The target is a bacterial ribose/galactose isomerase.

Target sequence: MIYLNMQVVYIGADHRGFNLKEKLKIWLAEEGVKTTDIGNNVYDQTDDYPDFAIKLGESVSRDRSMGILICGSGVGMVAAVNKVKGIRSGLCLSPKETYYGRNDDDMNVLCLSADLIDEDSNREIVKTFLNTPFGSEERYIRRINKIKEYENRT

Starting minibinder: MKETITLDPKKQKLKLVKPDDPPIQVYQAEPNDEITEFKGLSVWGINFIADKKGKAKYVILSVKDKDGNKLSAIFRAIAEDVFELLAIN

The predicted pose of the binder on its target:
């Protein structure tokens, strides 16, 4: 059960994550969660993941919202989207990892692997991502502020 | 209360997007004139999500408004070839 309260979630994928993205859009719609699909909107075997990572990251940062990115391994998506100011993203392969990313690090973009784990595992990760608030402890805020300070001077 | 559309997958030239293990596969329809508009939004893409027997369970229409903003209209099958709107996102 997803308890996300009426927020729009951005979603994006390259060709390796395209099918999982389409399935997640349906599942989330059935759960009452609105998604905005920033691409790719068609299956294009020649597309490049940074195009979607950057577009999604800019949307999430601008709106102070949340996003989900999917590719084969997920590693490249994390690398690309973390270049966007205001983004804190991780590749999550388990719900426990996802919980800590949300609770400790205010992770606002979840990267998923279509290739490394199955769809049911990815759905549990998405549930954890959308249902775990930021813990808001002083030490977590302090660490995030160090990242923001670096972003602002570079 | 909910809007429906009728789309016959057999009238579409379908391409399997990417083979997946059962139970669900995604098929993308080639551009055609079977449905060009939905709720004032122009349709530019049609994806069928089918079970392993090839029966369509969902349709996603890629649509745009008059300003070119892209949205998804997501439908669930309620009968053969009849799909009920779940969301426009």
């Amino acid at each position: 059960m997803i308890y996300l309260n009426m927020q729009v979630v951005y979603i994006g994928a390259d060709h390796r994550g395209f099918n999982l993205k389409e399935k997640l859009k349906i599942w989330l719609a059935e759960e009452g969660v609105k998604t905005t699909d920033i691409g790719n909107n068609v299956y294009d075997q020649t597309d490049d993941y940074p195009d979607f990572a950057i577009k999604l990251g800019e949307s999430v940062s601008r709106d102070r919202s949340m996003g989900i990115l999917i590719c084969g391994s997920g590693v490249g998506m994390v690398a690309a989207v973390n270049k966007v100011k205001g983004i804190r993203s991780g590749l999550c392969l388990s719900p426990k990892e996802t919980y800590y990313g949300r609770n400790d690090d205010d992770m606002n973009v979840l990267c998923l692997s279509a290739d490394l784990i199955d769809e049911d595992s990815n759905r549990e990760i998405v549930k954890t991502f959308l249902n775990t608030p930021f813990g808001s402890e002083e030490r977590y805020i302090r660490r995030i502020n160090k990242i923001k300070e670096y972003e602002n001077r570079t | 209360m909910k809007e429906t559309i009728t789309l016959d997958p057999k009238k579409q030239k379908l391409k399997l997007v990417k083979p997946d293990d059962p139970p669900i596969q995604v098929y993308q329809a080639e551009p055609n004139d079977e449905i060009t508009e939905f709720k004032g939004l122009s349709v530019w893409g049609i994806n069928f999500i089918a079970d392993k027997k090839g029966k369509a369970k969902y349709v996603i229409l890629s649509v745009k408004d008059k300003d070119g903003n892209k949205l998804s209209a997501i439908f669930r099958a309620i009968a053969e070839d009849v799909f009920e709107l779940l969301a426009i996102n």

All structures and binding outcomes described here are computed predictions, not measurements.

## Candidate 1: R76Y

Problem: What happens when R76Y puts an aromatic ring in place of a positive charge on binder strand 5?

Solution: The candidate comes out ahead of the start in the prediction and becomes the running best. R76 only grazes target E30, and Y76 has no lasting partner, so the benefit may be indirect. Binder L86 now rests against target A29 and E30, while binder I74 leaves A29.

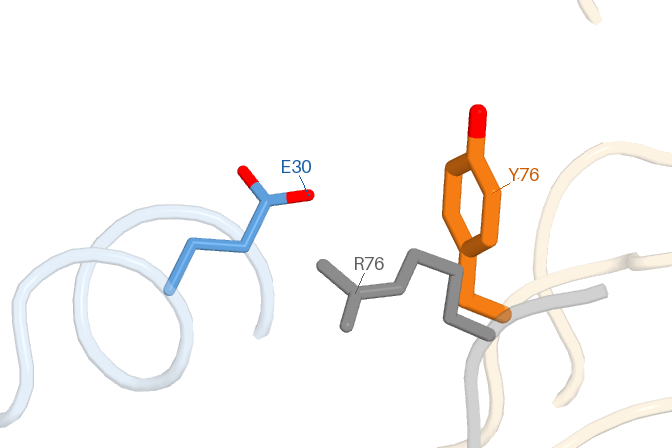
R76Y near target E30, with the old side chain gray, the new one orange and target residues blue. Only one of the repeated predictions is pictured each time, with dashes for its possible hydrogen bonds; the text goes by what most predictions agree on, which may be fewer bonds.

## Candidate 2: I49L

Problem: Does moving a side-chain branch with I49L, on binder strand 3, matter?

Solution: The change is predicted to be harmless but no help, so I49 stays. Both isomers lie against K23 and I26 on the target helix, suggesting that either hydrophobic shape serves.

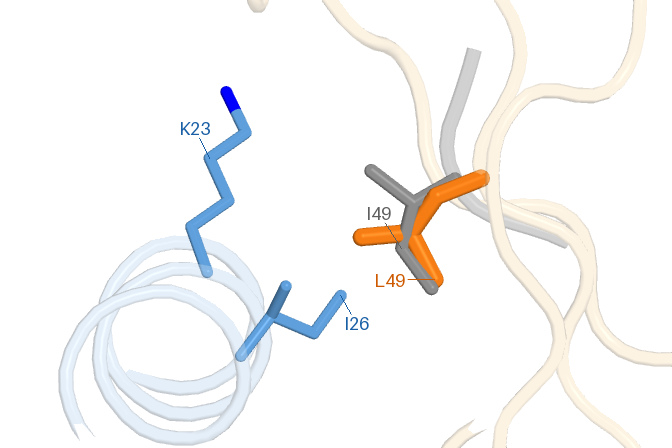
I49L beside target K23 and I26.

## Candidate 3: L86A

Problem: How does the binder respond to L86A, which trims a strand 6 side chain to a methyl group?

Solution: It is far less likely to bind, by the model, and L86 is kept. Leucine covers target A29 and E30, whereas the alanine variant cannot be placed reliably on the target. The missing bulk may support either this patch or the binder's own fold.

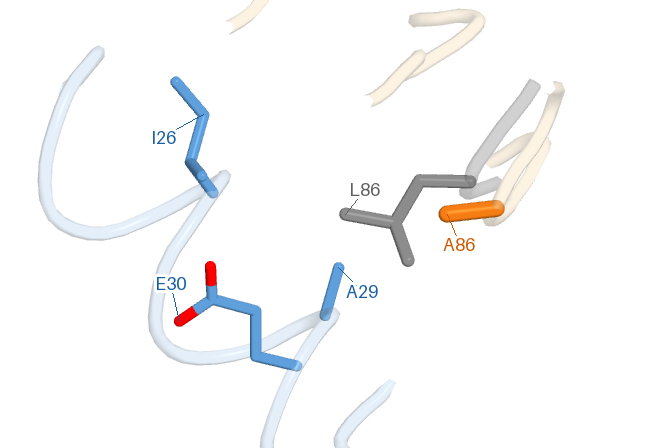
L86A with target I26, A29 and E30.

## Candidate 4: Y76F

Problem: Y76F removes the hydroxyl from the binder's strand 5 tyrosine. What follows?

Solution: The candidate falls far behind in the prediction, and Y76 remains. Tyrosine has no persistent target contact, yet with phenylalanine the binding arrangement becomes uncertain. The contacts do not explain this, though the position may prefer a polar tip, which tyrosine and arginine share.

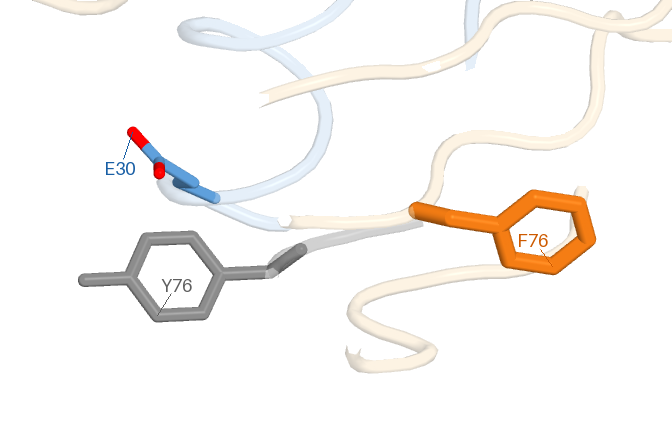
Y76F near target E30, with the variant laid onto the earlier design's pose.

## Candidate 5: I24L

Problem: What does the isomer swap I24L do on binder strand 2?

Solution: The modelled interface improves, and L24 joins the running best. I24 touches target N19, L20 and K23, with a backbone hydrogen bond to N19. L24 gives up that packing and bonds to K23 through its backbone instead. Binder D21 also gains a backbone hydrogen bond and a salt bridge to K23, so better engagement of this lysine may be the reason.

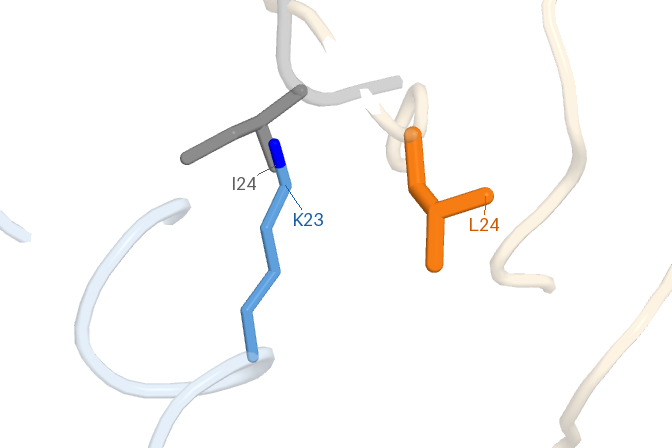
I24L beside target K23, with the old binder laid onto the new pose.

## Candidate 6: W44F

Problem: How does a smaller aromatic ring, from W44F, fare on binder strand 3?

Solution: The change is predicted to be helpful and is carried forward. Phenylalanine sits against target loop residues N41 and V42 as tryptophan does, and binder S62 gains a hydrogen bond to the N41 backbone. The smaller ring may let this loop settle closer.

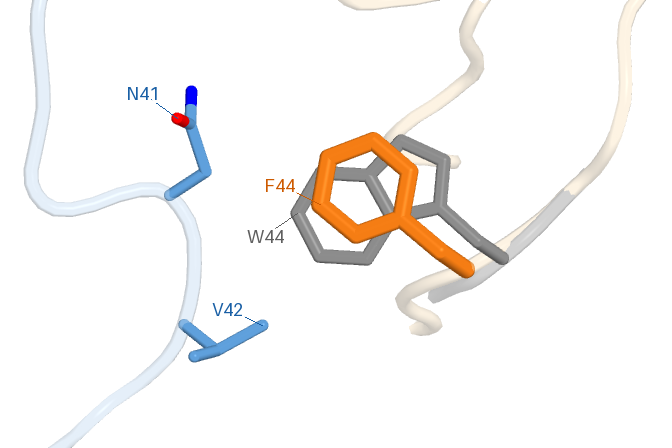
W44F with target N41 and V42.

## Candidate 7: P22G

Problem: P22G exchanges rigid proline for flexible glycine in a binder loop. Does the prediction move?

Solution: The candidate comes out about level, leaving the running best unchanged. P22 only brushes target K23 and E119, and G22 has no regular partner. Binder D21 loses its bonds to target N19 and K23, while binder V17 and K18 gain contacts with target F18, R16 and N19. These shifts may cancel.

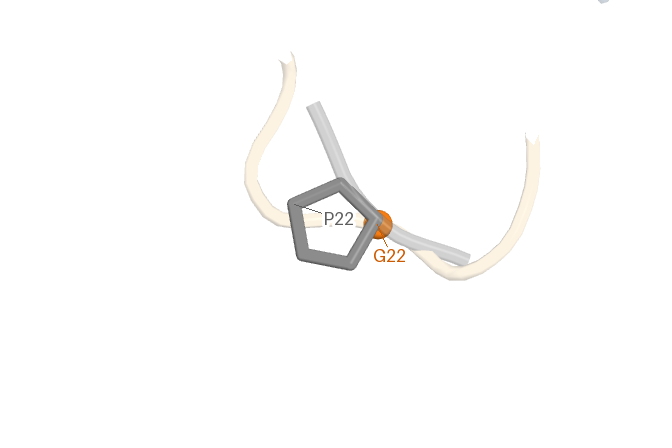
P22G, with no target residue close enough to be drawn.

## Candidate 8: K18H+L24Q+Q28Y+S62T

Problem: What is the joint effect of K18H+L24Q+Q28Y+S62T, spread over a binder loop and strands 2 and 4?

Solution: The modelled interface deteriorates sharply, and none of the changes is kept. H18 leans on target R16 and Y43, and Q24 bonds to target N19 in place of K23. Y28 and T62 touch target V42 and N41, but the hydrogen bonds from Q28 and S62 to that loop's backbone disappear. Losing them may be costly, although no single change can be blamed.

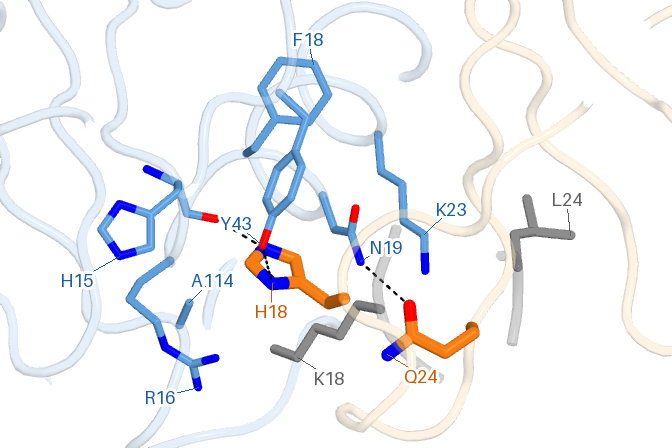
K18H+L24Q amid target residues including R16, N19, K23 and Y43.

## Candidate 9: G45T

Problem: What comes of adding a small branched side chain to binder strand 3 with G45T?

Solution: The change is predicted to be harmful, so the running best keeps G45. Threonine meets target V42, which glycine hardly reaches, but binder S62 loses its hydrogen bond to the target N41 backbone. In this setting, the added packing may not repay that loss.

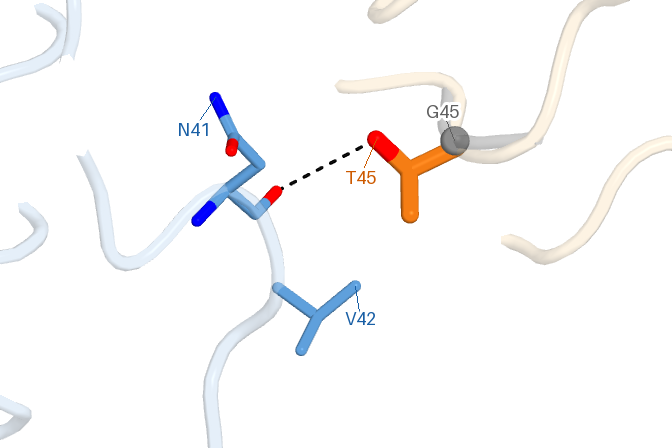
G45T next to target N41 and V42.

## Candidate 10: S72D

Problem: S72D places a negative charge on binder strand 5. How does it fare?

Solution: Binding becomes far less likely, by the model, and S72 stays. Serine hydrogen-bonds to target K25. Aspartate could in principle pair with that lysine, but the variant finds no dependable placement. Its larger size, or repulsion from nearby target D37, may be responsible.

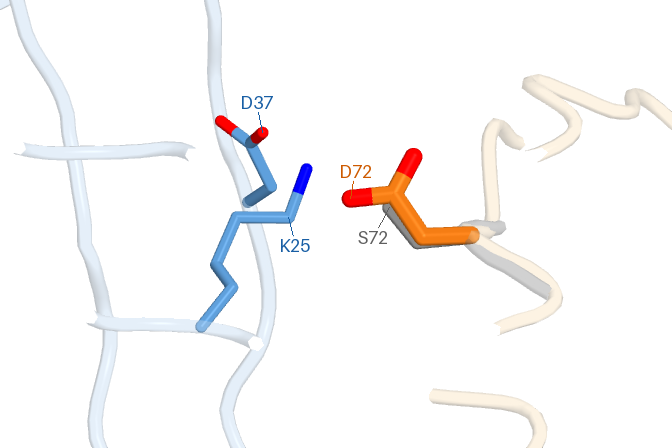
S72D near target K25 and D37, with the variant laid onto the earlier design's pose.

## Candidate 11: F44L

Problem: F44L keeps binder position 44 hydrophobic but makes it aliphatic. What is the result?

Solution: The candidate lands far behind in the prediction, and F44 is retained. Leucine does not maintain the ring's contact with target N41 and V42, and binder S62 lets go of the N41 backbone. A broad, flat face probably suits this loop better.

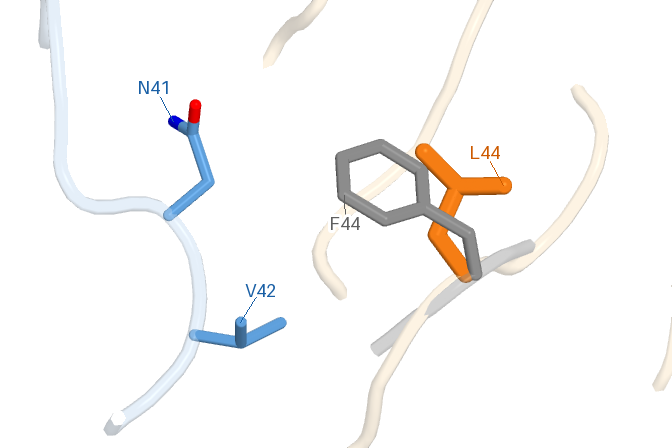
F44L beside target N41 and V42.

## Candidate 12: P22G+N32T+G45T+Y76R

Problem: How does P22G+N32T+G45T+Y76R perform, altering two binder loop positions along with strands 3 and 5?

Solution: The modelled interface improves, and all four changes enter the running best. R76 forms a salt bridge to target E30 that tyrosine cannot offer, and T45 rests on target V42. G22 and T32 make no sustained target contact, while binder K18 gains hydrogen bonds to the backbone of target H15 and R16.

Separately, P22G is neutral, G45T is harmful and arginine trails tyrosine in the earlier predictions. The surrounding sequence therefore seems to matter, and no one change can take the credit.

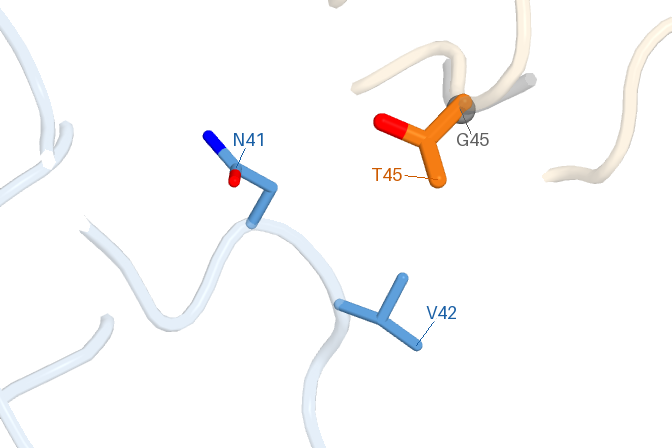
G45T, one of the combined changes, with target N41 and V42.

## Candidate 13: V17E+Q28K+N47T+N89Q

Problem: V17E+Q28K+N47T+N89Q adds charges to a binder loop and strand 2, and resizes polar residues on strands 3 and 6. What happens?

Solution: The set is predicted to be very harmful and is dropped. E17 keeps valine's contact with target Y43 but not F18. K28 lacks glutamine's hydrogen bond to the Y43 backbone, and T47 lacks asparagine's to target E22. Q89 adds a bond to target T35, but the losses plausibly outweigh it, though their effects cannot be separated.

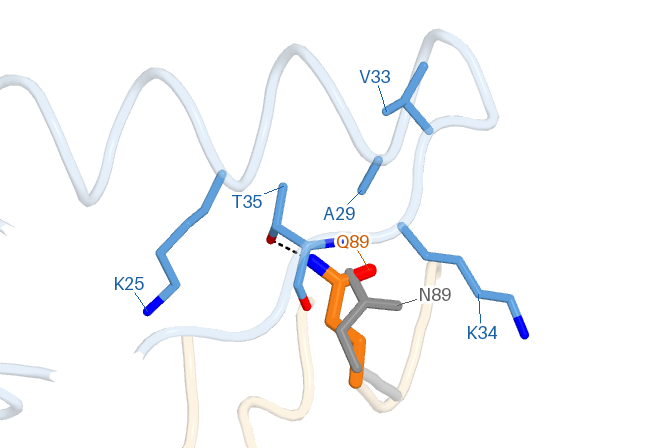
N89Q with nearby target residues, including K34 and T35.

## Candidate 14: L86F

Problem: What does a larger hydrophobic residue, from L86F, do on binder strand 6?

Solution: The candidate is less likely to bind, by the model, so L86 remains. In the running best, leucine only skims target E30. Phenylalanine presses on both A29 and E30, but binder I74 and Y58 lose their packing on those same residues. The ring may be crowding out its neighbours.

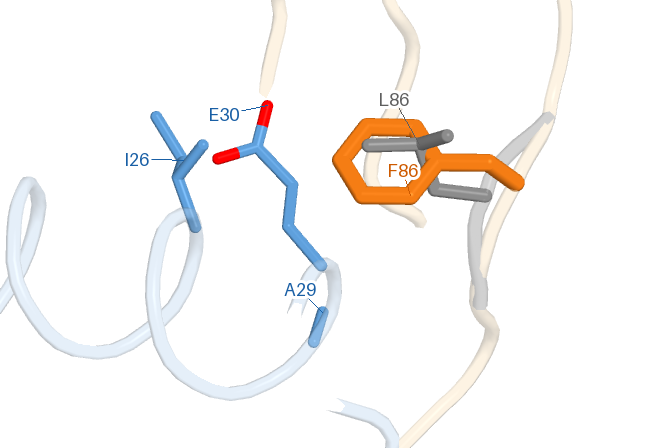
L86F with target I26, A29 and E30.

## Candidate 15: F44S

Problem: How does binder strand 3 take to a small polar residue through F44S?

Solution: The candidate ends up far behind in the prediction and is set aside. F44 lies against target N41, while the serine variant has no well-defined position on the target. As with leucine, the result points to a need for an aromatic ring.

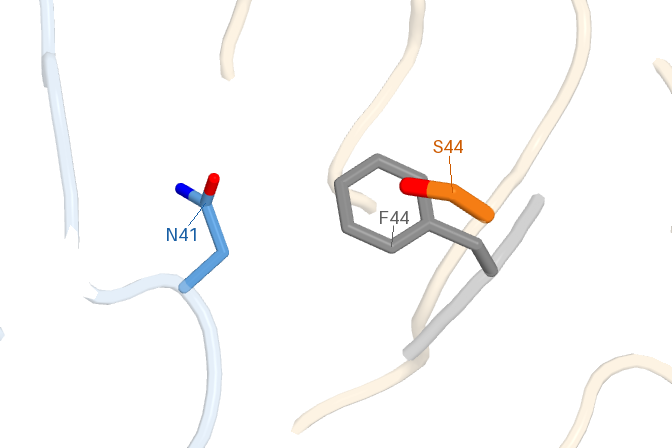
F44S next to target N41.

## Candidate 16: Y58V

Problem: Y58V puts a short, branched side chain on binder strand 4. What is the effect?

Solution: The modelled interface deteriorates greatly, and Y58 is kept. Tyrosine spans target I26 and E30 and hydrogen-bonds to the glutamate, whereas valine reaches only I26. Binder I60 and I74 also lose contact with target E22 and I26, respectively, suggesting that tyrosine helps seat the sheet against the helix.

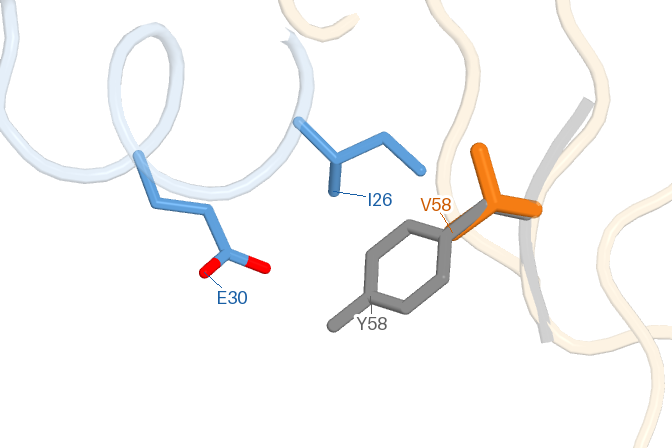
Y58V beside target I26 and E30.

## Candidate 17: Q28W

Problem: What follows when Q28W replaces an amide with a bulky ring on binder strand 2?

Solution: The change is predicted to be strongly harmful, so Q28 stays. Glutamine's hydrogen bond to the target Y43 backbone gives way to a glancing contact. Binder K18 also loses its hold on target H15, R16 and N19, and binder K70 comes near the like-charged target K55. The ring may be shifting the whole binder.

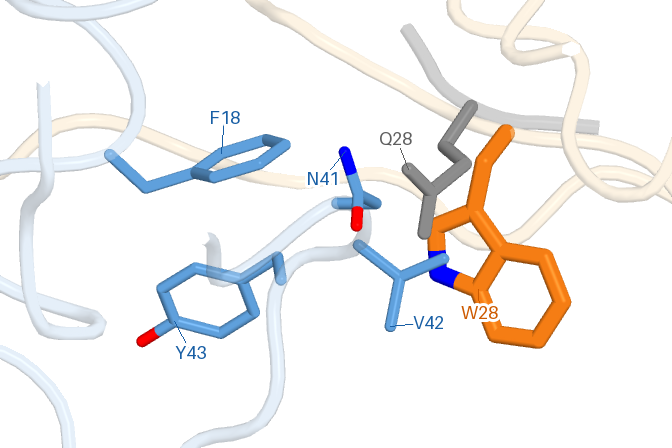
Q28W among target F18, N41, V42 and Y43.

## Candidate 18: K18R

Problem: Does it matter which positive residue occupies the binder loop, as K18R tests?

Solution: The prediction is essentially unchanged, and the running best keeps K18. Lysine bonds to the backbone of target H15 and R16 and touches N19 and Y43. Arginine lies against R16 and Y43 and bonds to N19 through its own backbone, apparently an even trade.

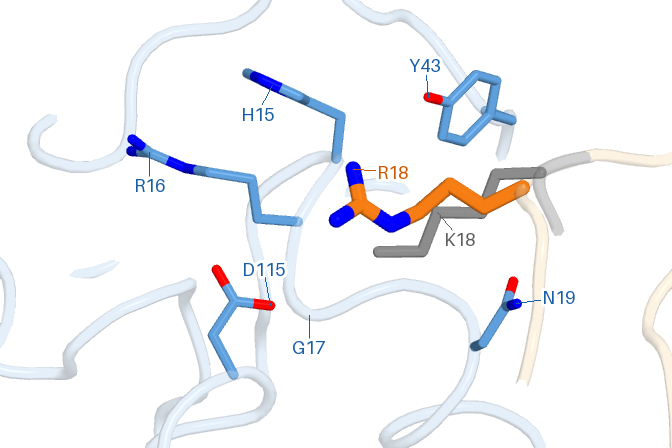
K18R with target residues including H15, R16, N19 and Y43.

## What this target wants

The overall best is candidate 12, which comes out far ahead of the start in the prediction. It carries P22G+I24L+N32T+W44F+G45T, with position 76 back at arginine.

Final sequence: MKETITLDPKKQKLKLVKPDDGPLQVYQAEPTDEITEFKGLSVFTINFIADKKGKAKYVILSVKDKDGNKLSAIFRAIAEDVFELLAIN

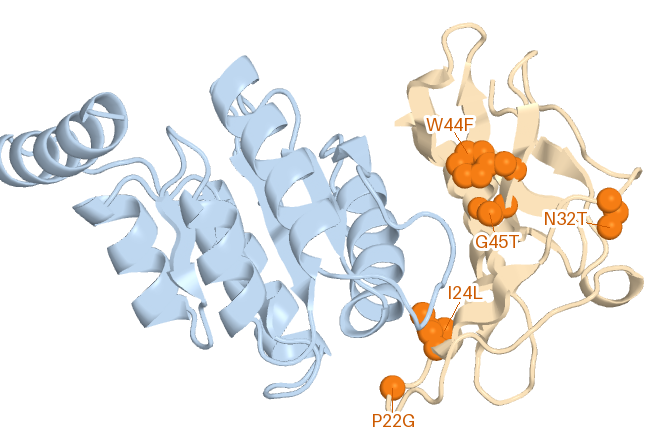
The whole final complex, with the target pale blue, the binder pale orange and side chains that differ from the start as orange spheres.

Along the target helix, the predictions favor a hydrophobic centre with polar partners around it. Binder I49, Y58, I60 and I74 gather on target I26, while binder N47, S72 and Y58 hydrogen-bond to target E22, K25 and E30, respectively. Binder position 49 accepts isoleucine or leucine, and leucine does best among the residues tried at 24 and 86. Position 76 takes arginine or tyrosine, depending on context.

At the target loop from N41 to Y43, the predictions favor an aromatic ring at binder position 44, preferably phenylalanine, and glutamine at 28 to bond with the target backbone. Nearby, binder V17 covers target F18 and Y43, and either lysine or arginine serves at binder position 18.

The predictions argue against removing the ring at binder position 44 or 58, shrinking or enlarging L86, and placing aspartate at 72, phenylalanine at 76 or tryptophan at 28. They also favor judging each added contact by what its neighbours lose.